Designing a minibinder against a polyhydroxyalkanoic acid system protein

A surface that mixes hydrocarbon, charge and exposed backbone poses a problem of matching. Covering nonpolar side chains releases water, but any polar group covered along with them needs a new partner. The site on this target, a polyhydroxyalkanoic acid system protein from Myxococcota, has such a mixture: methionines, alanines and a phenylalanine on helices, glycines and an isoleucine in loops, and several lysines. The binder is a helical protein of 90 residues. Every structure and binding effect described here is predicted by computation, not measured.

Target sequence: MDNGEHFMATIRITESHNLGVDTAKSRVTVFEEMLSKFGVKLNWSGNKASFKGIGVSGSMSVSEQDVTVEIKLGMMARAAGVDGDRLKGSISRRLREAFDAE

Starting binder sequence: NISPELLETLKELVKAVIELEGDDEEQMKKIIALMRKAAALFKKEGFTGEEASAIMEEKLAKINEELGGKLTKNQVNAIKFYISEMIENQ

Here is the predicted structure of the unmutated complex.
Amino acid sequence: MDNGEHFMATIRITESHNLGVDTAKSRVTVFEEMLSKFGVKLNWSGNKASFKGIGVSGSMSVSEQDVTVEIKLGMMARAAGVDGDRLKGSISRRLREAFDAE
Amino acid sequence: NISPELLETLKELVKAVIELEGDDEEQMKKIIALMRKAAALFKKEGFTGEEASAIMEEKLAKINEELGGKLTKNQVNAIKFYISEMIENQ
């Protein structure tokens, strides 16, 4: 039984930073801006967050050296023509900008 | 400034999103179909994705209030985004 082709596309992003955990955590508000169009709000527990919107879900983990984001795009995003590779690139660029702007 | 058919489609869509539980496939298929119908009607009535998004901001808020205010702002944003993408890309 082949189930892999029916499931959500998964995007995984890692961006480095030199800000320390607390500052990096405050800077990832850009992530909420980028995903606000999917109805996402981050639910924090320590240095990890989860999120769920319509057609999207995932998690974020903040460490001293990087931020890792996992995004699962569901059938709604695919039906609307959302390009996962383009989204990955856009999020990576915005996170890098947010970490470098200070 | 939108047709009665389009307005009714948006009402059905809001109701379906309010009733959505988790990632239920059958509910999501219904929502996708309603979004595609709304996008097609917006296109037929001559609206761009941006114009449709502005109209939906007003209309979805009114519909949501009539139905008990159960949609969040994030859910409204998602509806506007997906329909706008369908107008522009499909």
């Amino acid at each position: 039984m082949d189930n892999g082709e029916h499931f959500m596309a998964t995007i995984r992003i890692t961006e480095s930073h030199n800000l320390g955990v607390d500052t990096a955590k405050s800077r990832v508000t850009v992530f909420e801006e980028m995903l606000s169009k999917f109805g996402v709000k981050l639910n924090w527990s320590g240095n990890k967050a989860s999120f769920k919107g319509i057609g999207v879900s995932g998690s974020m983990s903040v460490s001293e050296q990087d931020v890792t984001v996992e995004i699962k795009l569901g059938m709604m995003a695919r039906a609307a023509g959302v390009d996962g590779d383009r989204l990955k690139g856009s999020i990576s660029r915005r996170l890098r900008e947010a970490f470098d702007a200070e | 400034n939108i047709s009665p058919e389009l307005l009714e489609t948006l009402k059905e869509l809001v109701k379906a999103v309010i009733e959505l539980e988790g990632d239920d496939e059958e509910q999501m298929k219904k929502i996708i179909a309603l979004m595609r119908k709304a996008a097609a009607l917006f296109k037929k009535e001559g609206f761009t994705g941006e114009e449709a998004s502005a109209i939906m901001e007003e209309k979805l808020a009114k519909i949501n209030e009539e139905l008990g205010g159960k949609l969040t702002k994030n859910q409204v944003n998602a509806i506007k985004f997906y329909i706008s993408e369908m107008i522009e890309n499909q």

The starting binder meets the target with its second and fourth helices. Helix 2 lies against target Met75, Met76 and Ala79, while helix 4 runs from target Gly39 past Phe38 and Ile54 to Ala80. Each variant makes an edit to the running best, initially the starting binder, and is compared with it.

Phe81Glu, in helix 4, is predicted to be very harmful. The phenylalanine ring rests against target Lys37, Phe38 and Val82, whereas the glutamate variant cannot be placed on the target with confidence. The likely cost is twofold: a broad nonpolar surface disappears, and a carboxylate arrives among hydrophobic groups. The nearby target lysine apparently cannot compensate.

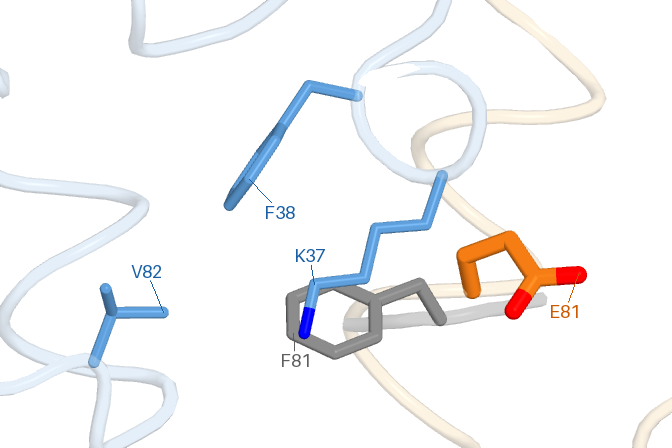
Phe81Glu is shown with the old side chain in gray, the new one in orange, and target Lys37, Phe38 and Val82 in blue. Here and below, any dashes link polar atoms that lie close in one sampled model; only those that persist from model to model count as bonds in the text.

Phe81Ile comes out behind in the prediction. Isoleucine keeps the position hydrophobic, yet again no reliable bound arrangement emerges. The penalty is smaller than for glutamate, which suggests that nonpolar character matters but is insufficient. A short, branched side chain probably cannot span target Phe38 and Val82 as the flat ring does, and the binder keeps Phe81.

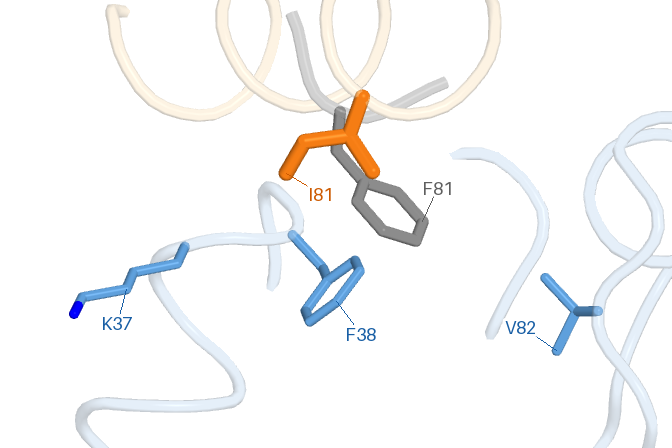
Phe81Ile is shown beside target Lys37, Phe38 and Val82.

With Glu85Leu, one turn farther along helix 4, predicted binding is improved. The glutamate only grazes target Ala80, while leucine settles against both Ala80 and Val82. These target side chains offer nothing to a charge, so a hydrocarbon of similar size plausibly extends the nonpolar patch beside binder Phe81. This variant becomes the running best.

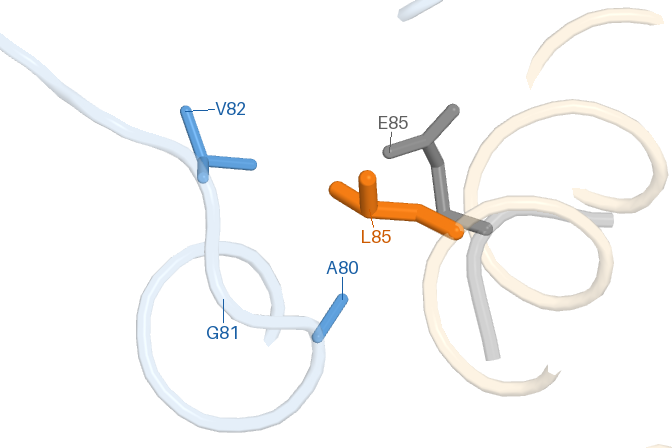
Glu85Leu is shown with target Ala80, Gly81 and Val82.

The predicted effect of Met86Arg is strongly negative. Methionine at this helix 4 position covers target Ala79 and Ala80, and with arginine the model finds no dependable complex. Both side chains are long and flexible, but arginine ends in a charged group that needs water or hydrogen-bond acceptors. Alanine methyl groups supply neither, which may explain the loss.

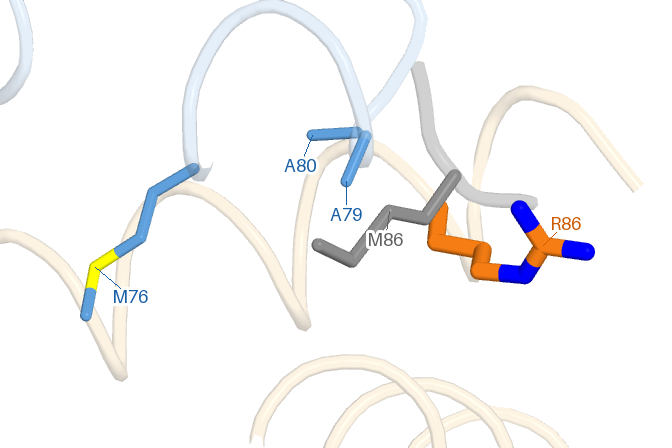
Met86Arg appears alongside target Met76, Ala79 and Ala80.

Arg36Ala, in helix 2, leaves predicted binding essentially unchanged. The arginine only brushes target Ala79, and alanine makes no lasting contact. Binder Lys29 also loses its contact with target Met75, at no evident cost. Position 36 seems to be peripheral, and with no gain the edit is not carried forward.

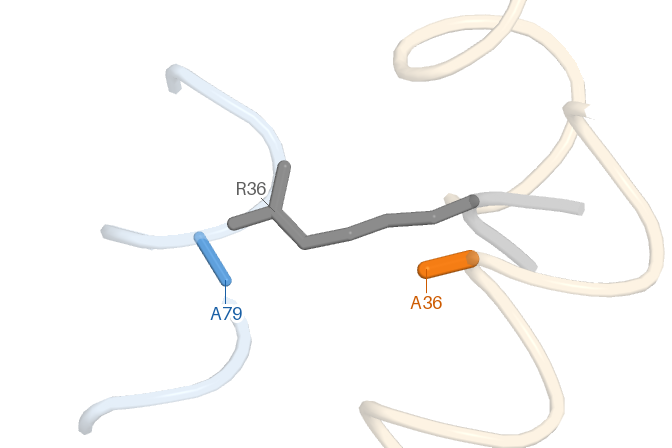
Arg36Ala is shown near target Ala79.

Ile32Asn reduces predicted binding. From helix 2, isoleucine lies against target Met75, Met76 and Ala79, but asparagine retains only Met76. Binder Lys29 and Ile31 also lose their respective contacts with target Met75 and Met76, although binder Leu85 gains one with target Gly81. A polar amide appears to be a poor cover for the methionines, and Ile32 stays.

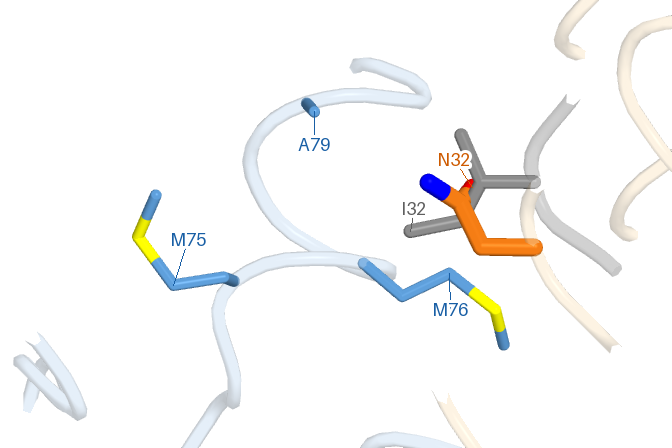
Ile32Asn is drawn with target Met75, Met76 and Ala79.

Asn77Asp, in helix 4, is predicted to be harmless, though no help. Both side chains make only glancing contact with target Ser36 and Lys37. An acid near a lysine might be expected to form a salt bridge, but none appears in the model; proximity alone does not ensure that charges pair. The running best retains asparagine.

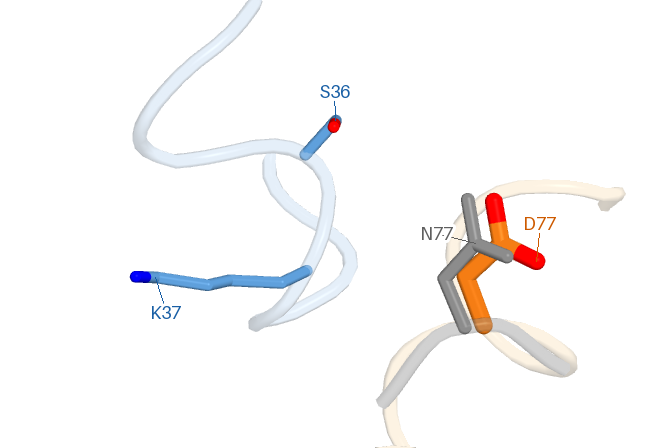
Asn77Asp is shown next to target Ser36 and Lys37.

For Asn74Thr, the predicted effect is negative. Asparagine, early in helix 4, sits against target Gly39, whereas threonine merely skims Gly39 and Ile54. Because glycine has no side chain, a partner must reach all the way to its backbone. Threonine is shorter than asparagine and probably falls short, and the edit is dropped.

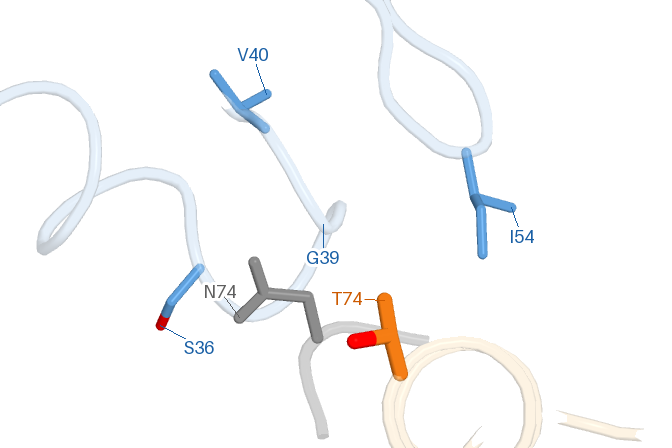
Asn74Thr appears with target Ser36, Gly39, Val40 and Ile54.

Ala78Asp comes out far behind in the prediction. The alanine methyl group on helix 4 is tucked against target Phe38 and Ile54, and the aspartate variant yields no trustworthy placement. Aspartate adds both bulk and charge at what looks like a close hydrophobic contact. Either could be responsible, and this variant does not separate them.

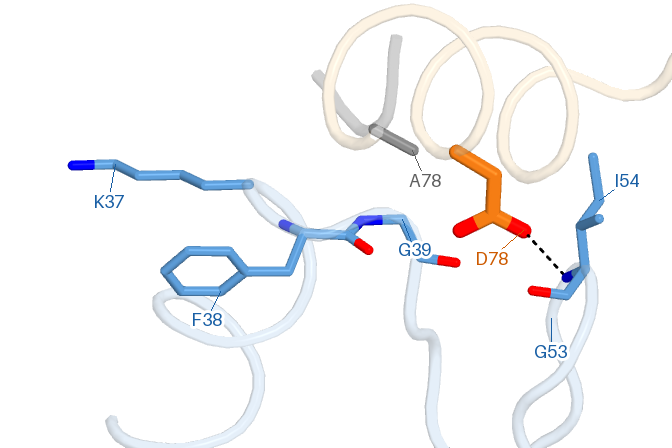
Ala78Asp is shown among target Lys37, Phe38, Gly39, Gly53 and Ile54.

Asn74Glu is predicted to be helpful. Where asparagine meets only target Gly39, glutamate extends along the loop to Val40 and Lys41 as well. Together with the threonine result, this suggests that the position rewards reach. Attraction to the lysine may contribute, although the model shows packing and no salt bridge. Glu74 joins Leu85 in the running best.

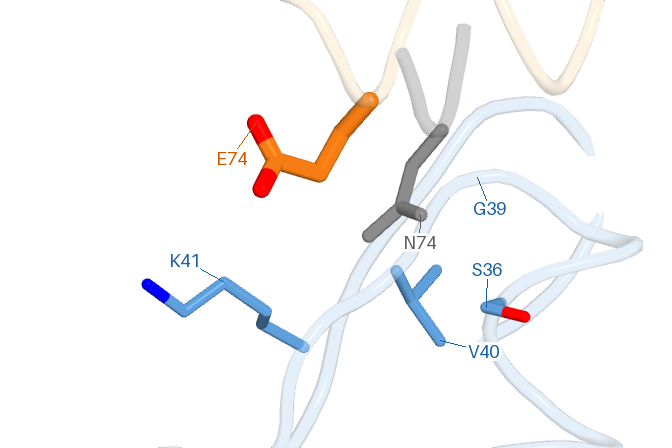
Asn74Glu is drawn beside target Ser36, Gly39, Val40 and Lys41.

Predicted binding is sharply reduced by Ala78Leu. In the running best, alanine contacts target Ile54; leucine touches Gly39 and Gly53 too. Elsewhere, binder Gln75, Asn77 and Leu85 gain interactions, but binder Met28 parts from target Ile54 and binder Phe81 from target Lys37. Since leucine is uncharged, size is the likely difficulty: it may keep the helices from seating properly. Additional contacts need not mean a better fit, and Ala78 remains.

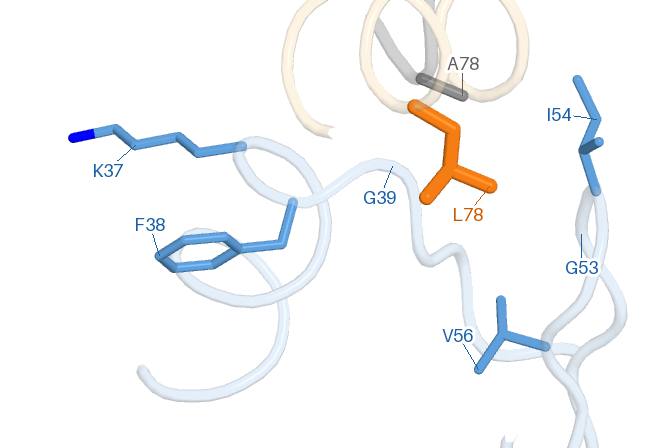
Ala78Leu is shown with target Lys37, Phe38, Gly39, Gly53, Ile54 and Val56.

Leu85Phe comes out about level in the prediction. The ring keeps leucine's contacts with target Ala80 and Val82 and adds Gly81. Binder Gln90 gains hydrogen bonds to the backbone of target Ala79 and Ala80, while binder Asn89 loses its bond to Ala80. Either hydrophobic side chain seems to cover this patch adequately, so the running best keeps leucine.

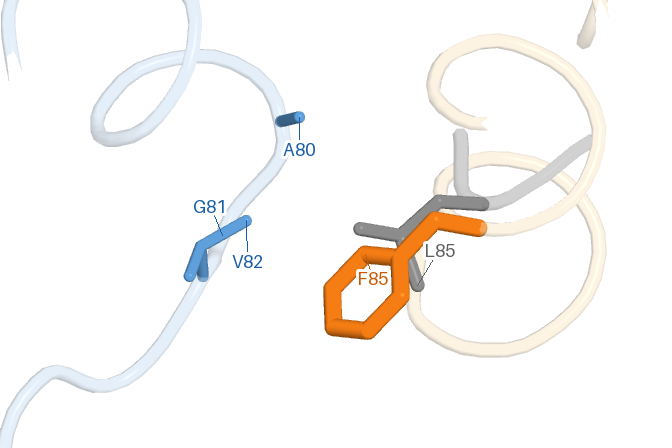
Leu85Phe appears beside target Ala80, Gly81 and Val82.

The predicted effect of Ile31Leu, in helix 2, is positive. The local contact does not explain this, since leucine touches target Met76 less than isoleucine does. Elsewhere, binder Val17 meets target Ile54, and binder Asn77 and Asn89 form hydrogen bonds to the backbone of target Ser36 and Gly81, respectively, while binder Phe81 loses target Lys37. Moving the side chain's branch point may let the helices settle slightly differently. Leu31 is carried forward with Glu74 and Leu85.

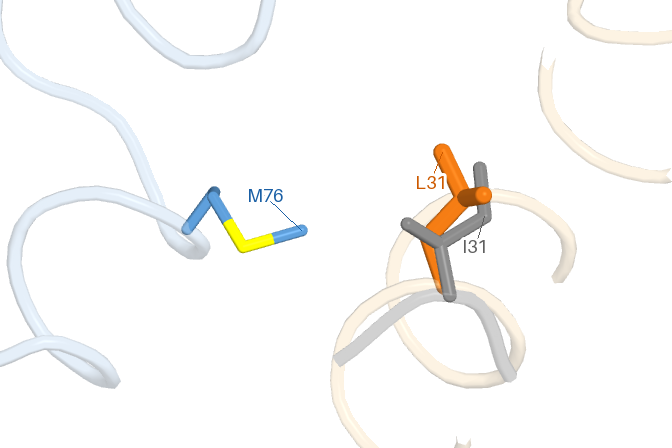
Ile31Leu is shown with target Met76.

Lys73Gln has no appreciable effect on predicted binding. Neither residue at this helix 4 position maintains contact with the target, so removing the positive charge presumably matters little to the interface. The running best is unchanged.

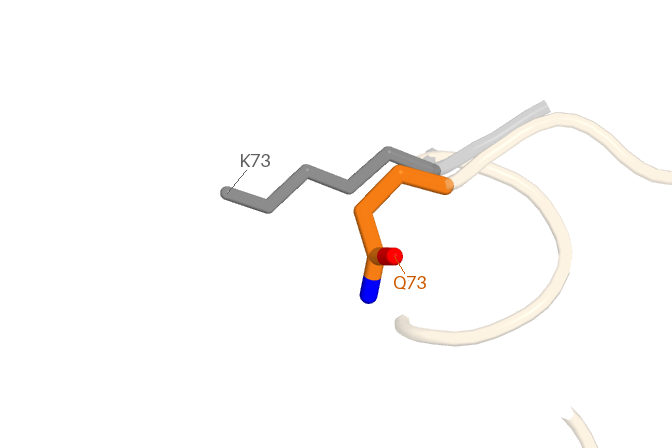
Lys73Gln is shown with no target residue close enough to be drawn.

Asn77Trp is predicted to be harmful. In the running best, asparagine now forms a hydrogen bond to the backbone of target Ser36. Tryptophan simply leans on that residue, and the bond from binder Asn89 to target Gly81 also disappears. A large ring seems a poor exchange at this polar edge, where the similarly sized aspartate could earlier stand in for asparagine. The edit is not kept.

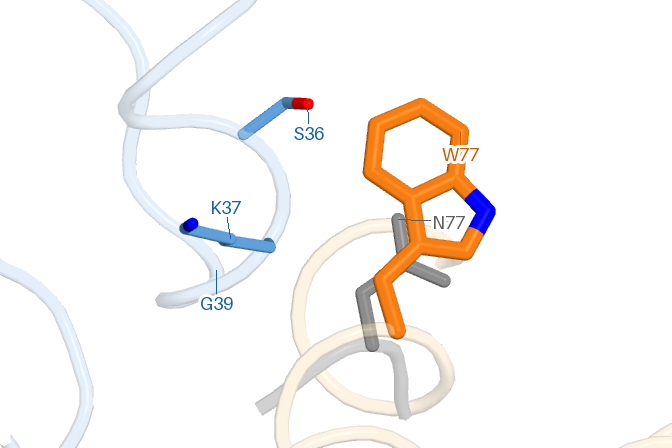
Asn77Trp is drawn with target Ser36, Lys37 and Gly39.

With Tyr82Ile, predicted binding is greatly reduced. The tyrosine on helix 4 lies against target Ile54, Met76, Ala77 and Ala80 and forms a hydrogen bond to the Ile54 backbone. Isoleucine keeps only the packing with Ile54 and Met76. Binder Met28, Asn77 and Phe81 also lose their respective interactions with target Ile54, Ser36 and Val82. Tyrosine, which is retained, probably ties the target's loop and helix to the binder through a combination of ring and polar tip that isoleucine cannot supply.

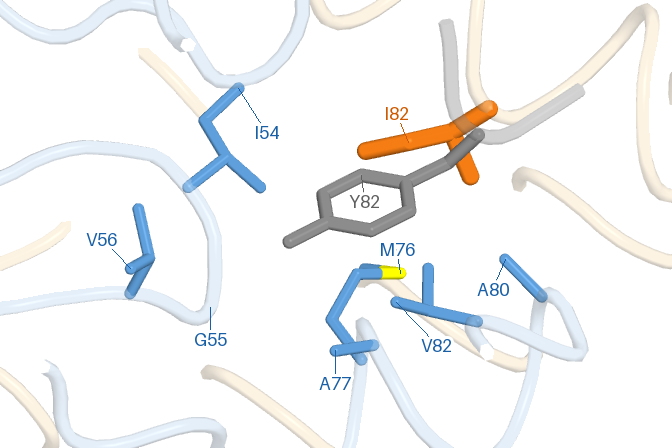
Tyr82Ile appears among target Ile54, Gly55, Val56, Met76, Ala77, Ala80 and Val82.

Ala78Arg has a large negative predicted effect. The binder shifts on the target, and arginine meets target Met1 in place of alanine's partner, Ile54. Binder Tyr82 gains a hydrogen bond to the backbone of target Gly55, but binder Val17 and Glu25 separate from target Ile54 and Met75, and the salt bridge from binder Asp23 to target Lys52 breaks. Acidic, nonpolar and basic replacements all fare badly here, which points to lack of room as the shared cause.

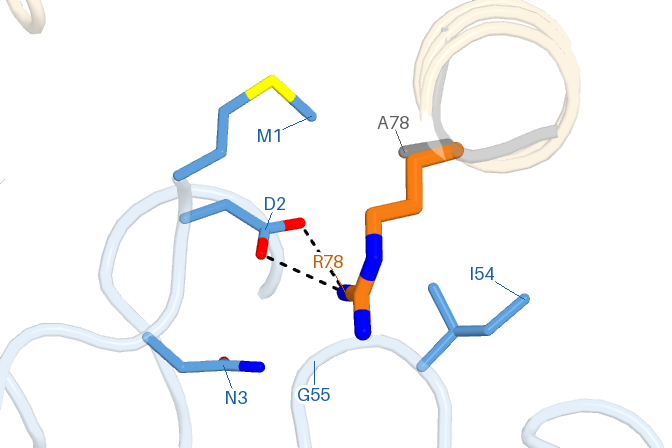
Ala78Arg is shown with the old binder laid onto the new pose, alongside target Met1, Asp2, Asn3, Ile54 and Gly55.

The best design of the series is Ile31Leu + Asn74Glu + Glu85Leu. It comes out far ahead of the starting binder in the prediction, and its interface is modelled with confidence.

Final binder sequence: NISPELLETLKELVKAVIELEGDDEEQMKKLIALMRKAAALFKKEGFTGEEASAIMEEKLAKINEELGGKLTKEQVNAIKFYISLMIENQ

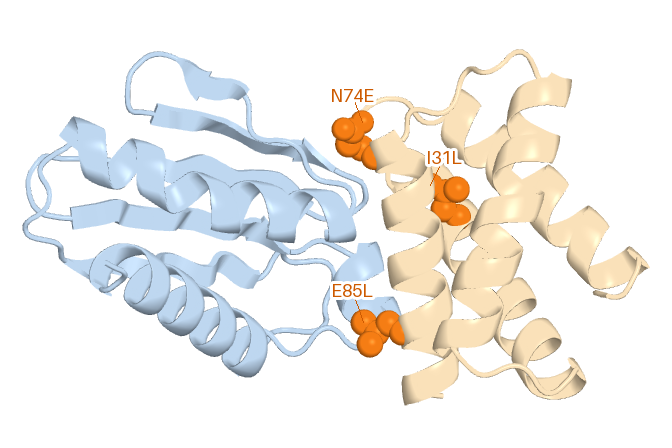
The whole final complex is shown with the target in pale blue, the binder in pale orange, and the side chains of Ile31Leu + Asn74Glu + Glu85Leu as orange spheres.

Against this target, the predictions favor a closely fitted nonpolar face with polar residues at its edges. On binder helix 4, that means a small alanine at 78 against target Ile54, an aromatic ring at 81 against target Phe38 and Val82, and tyrosine at 82 for both packing and a backbone hydrogen bond. Leucine or phenylalanine at 85 and methionine at 86 cover the target's surface from Ala79 to Val82. On helix 2, binder Met28, Ile32 and Met35 cover the target's methionines, although only Ile32 among them is tested, and leucine is preferred at 31, apparently for an indirect reason.

Around that face, the predictions favor the reach of glutamate at binder position 74 and a small polar side chain at 77, while the edits at 36 and 73 make little difference. They disfavor added bulk at 78 or 77, a shorter side chain at 74, loss of the ring at 81 or 82, and polar or charged groups at 32, 81 and 86, where the target presents a largely nonpolar surface.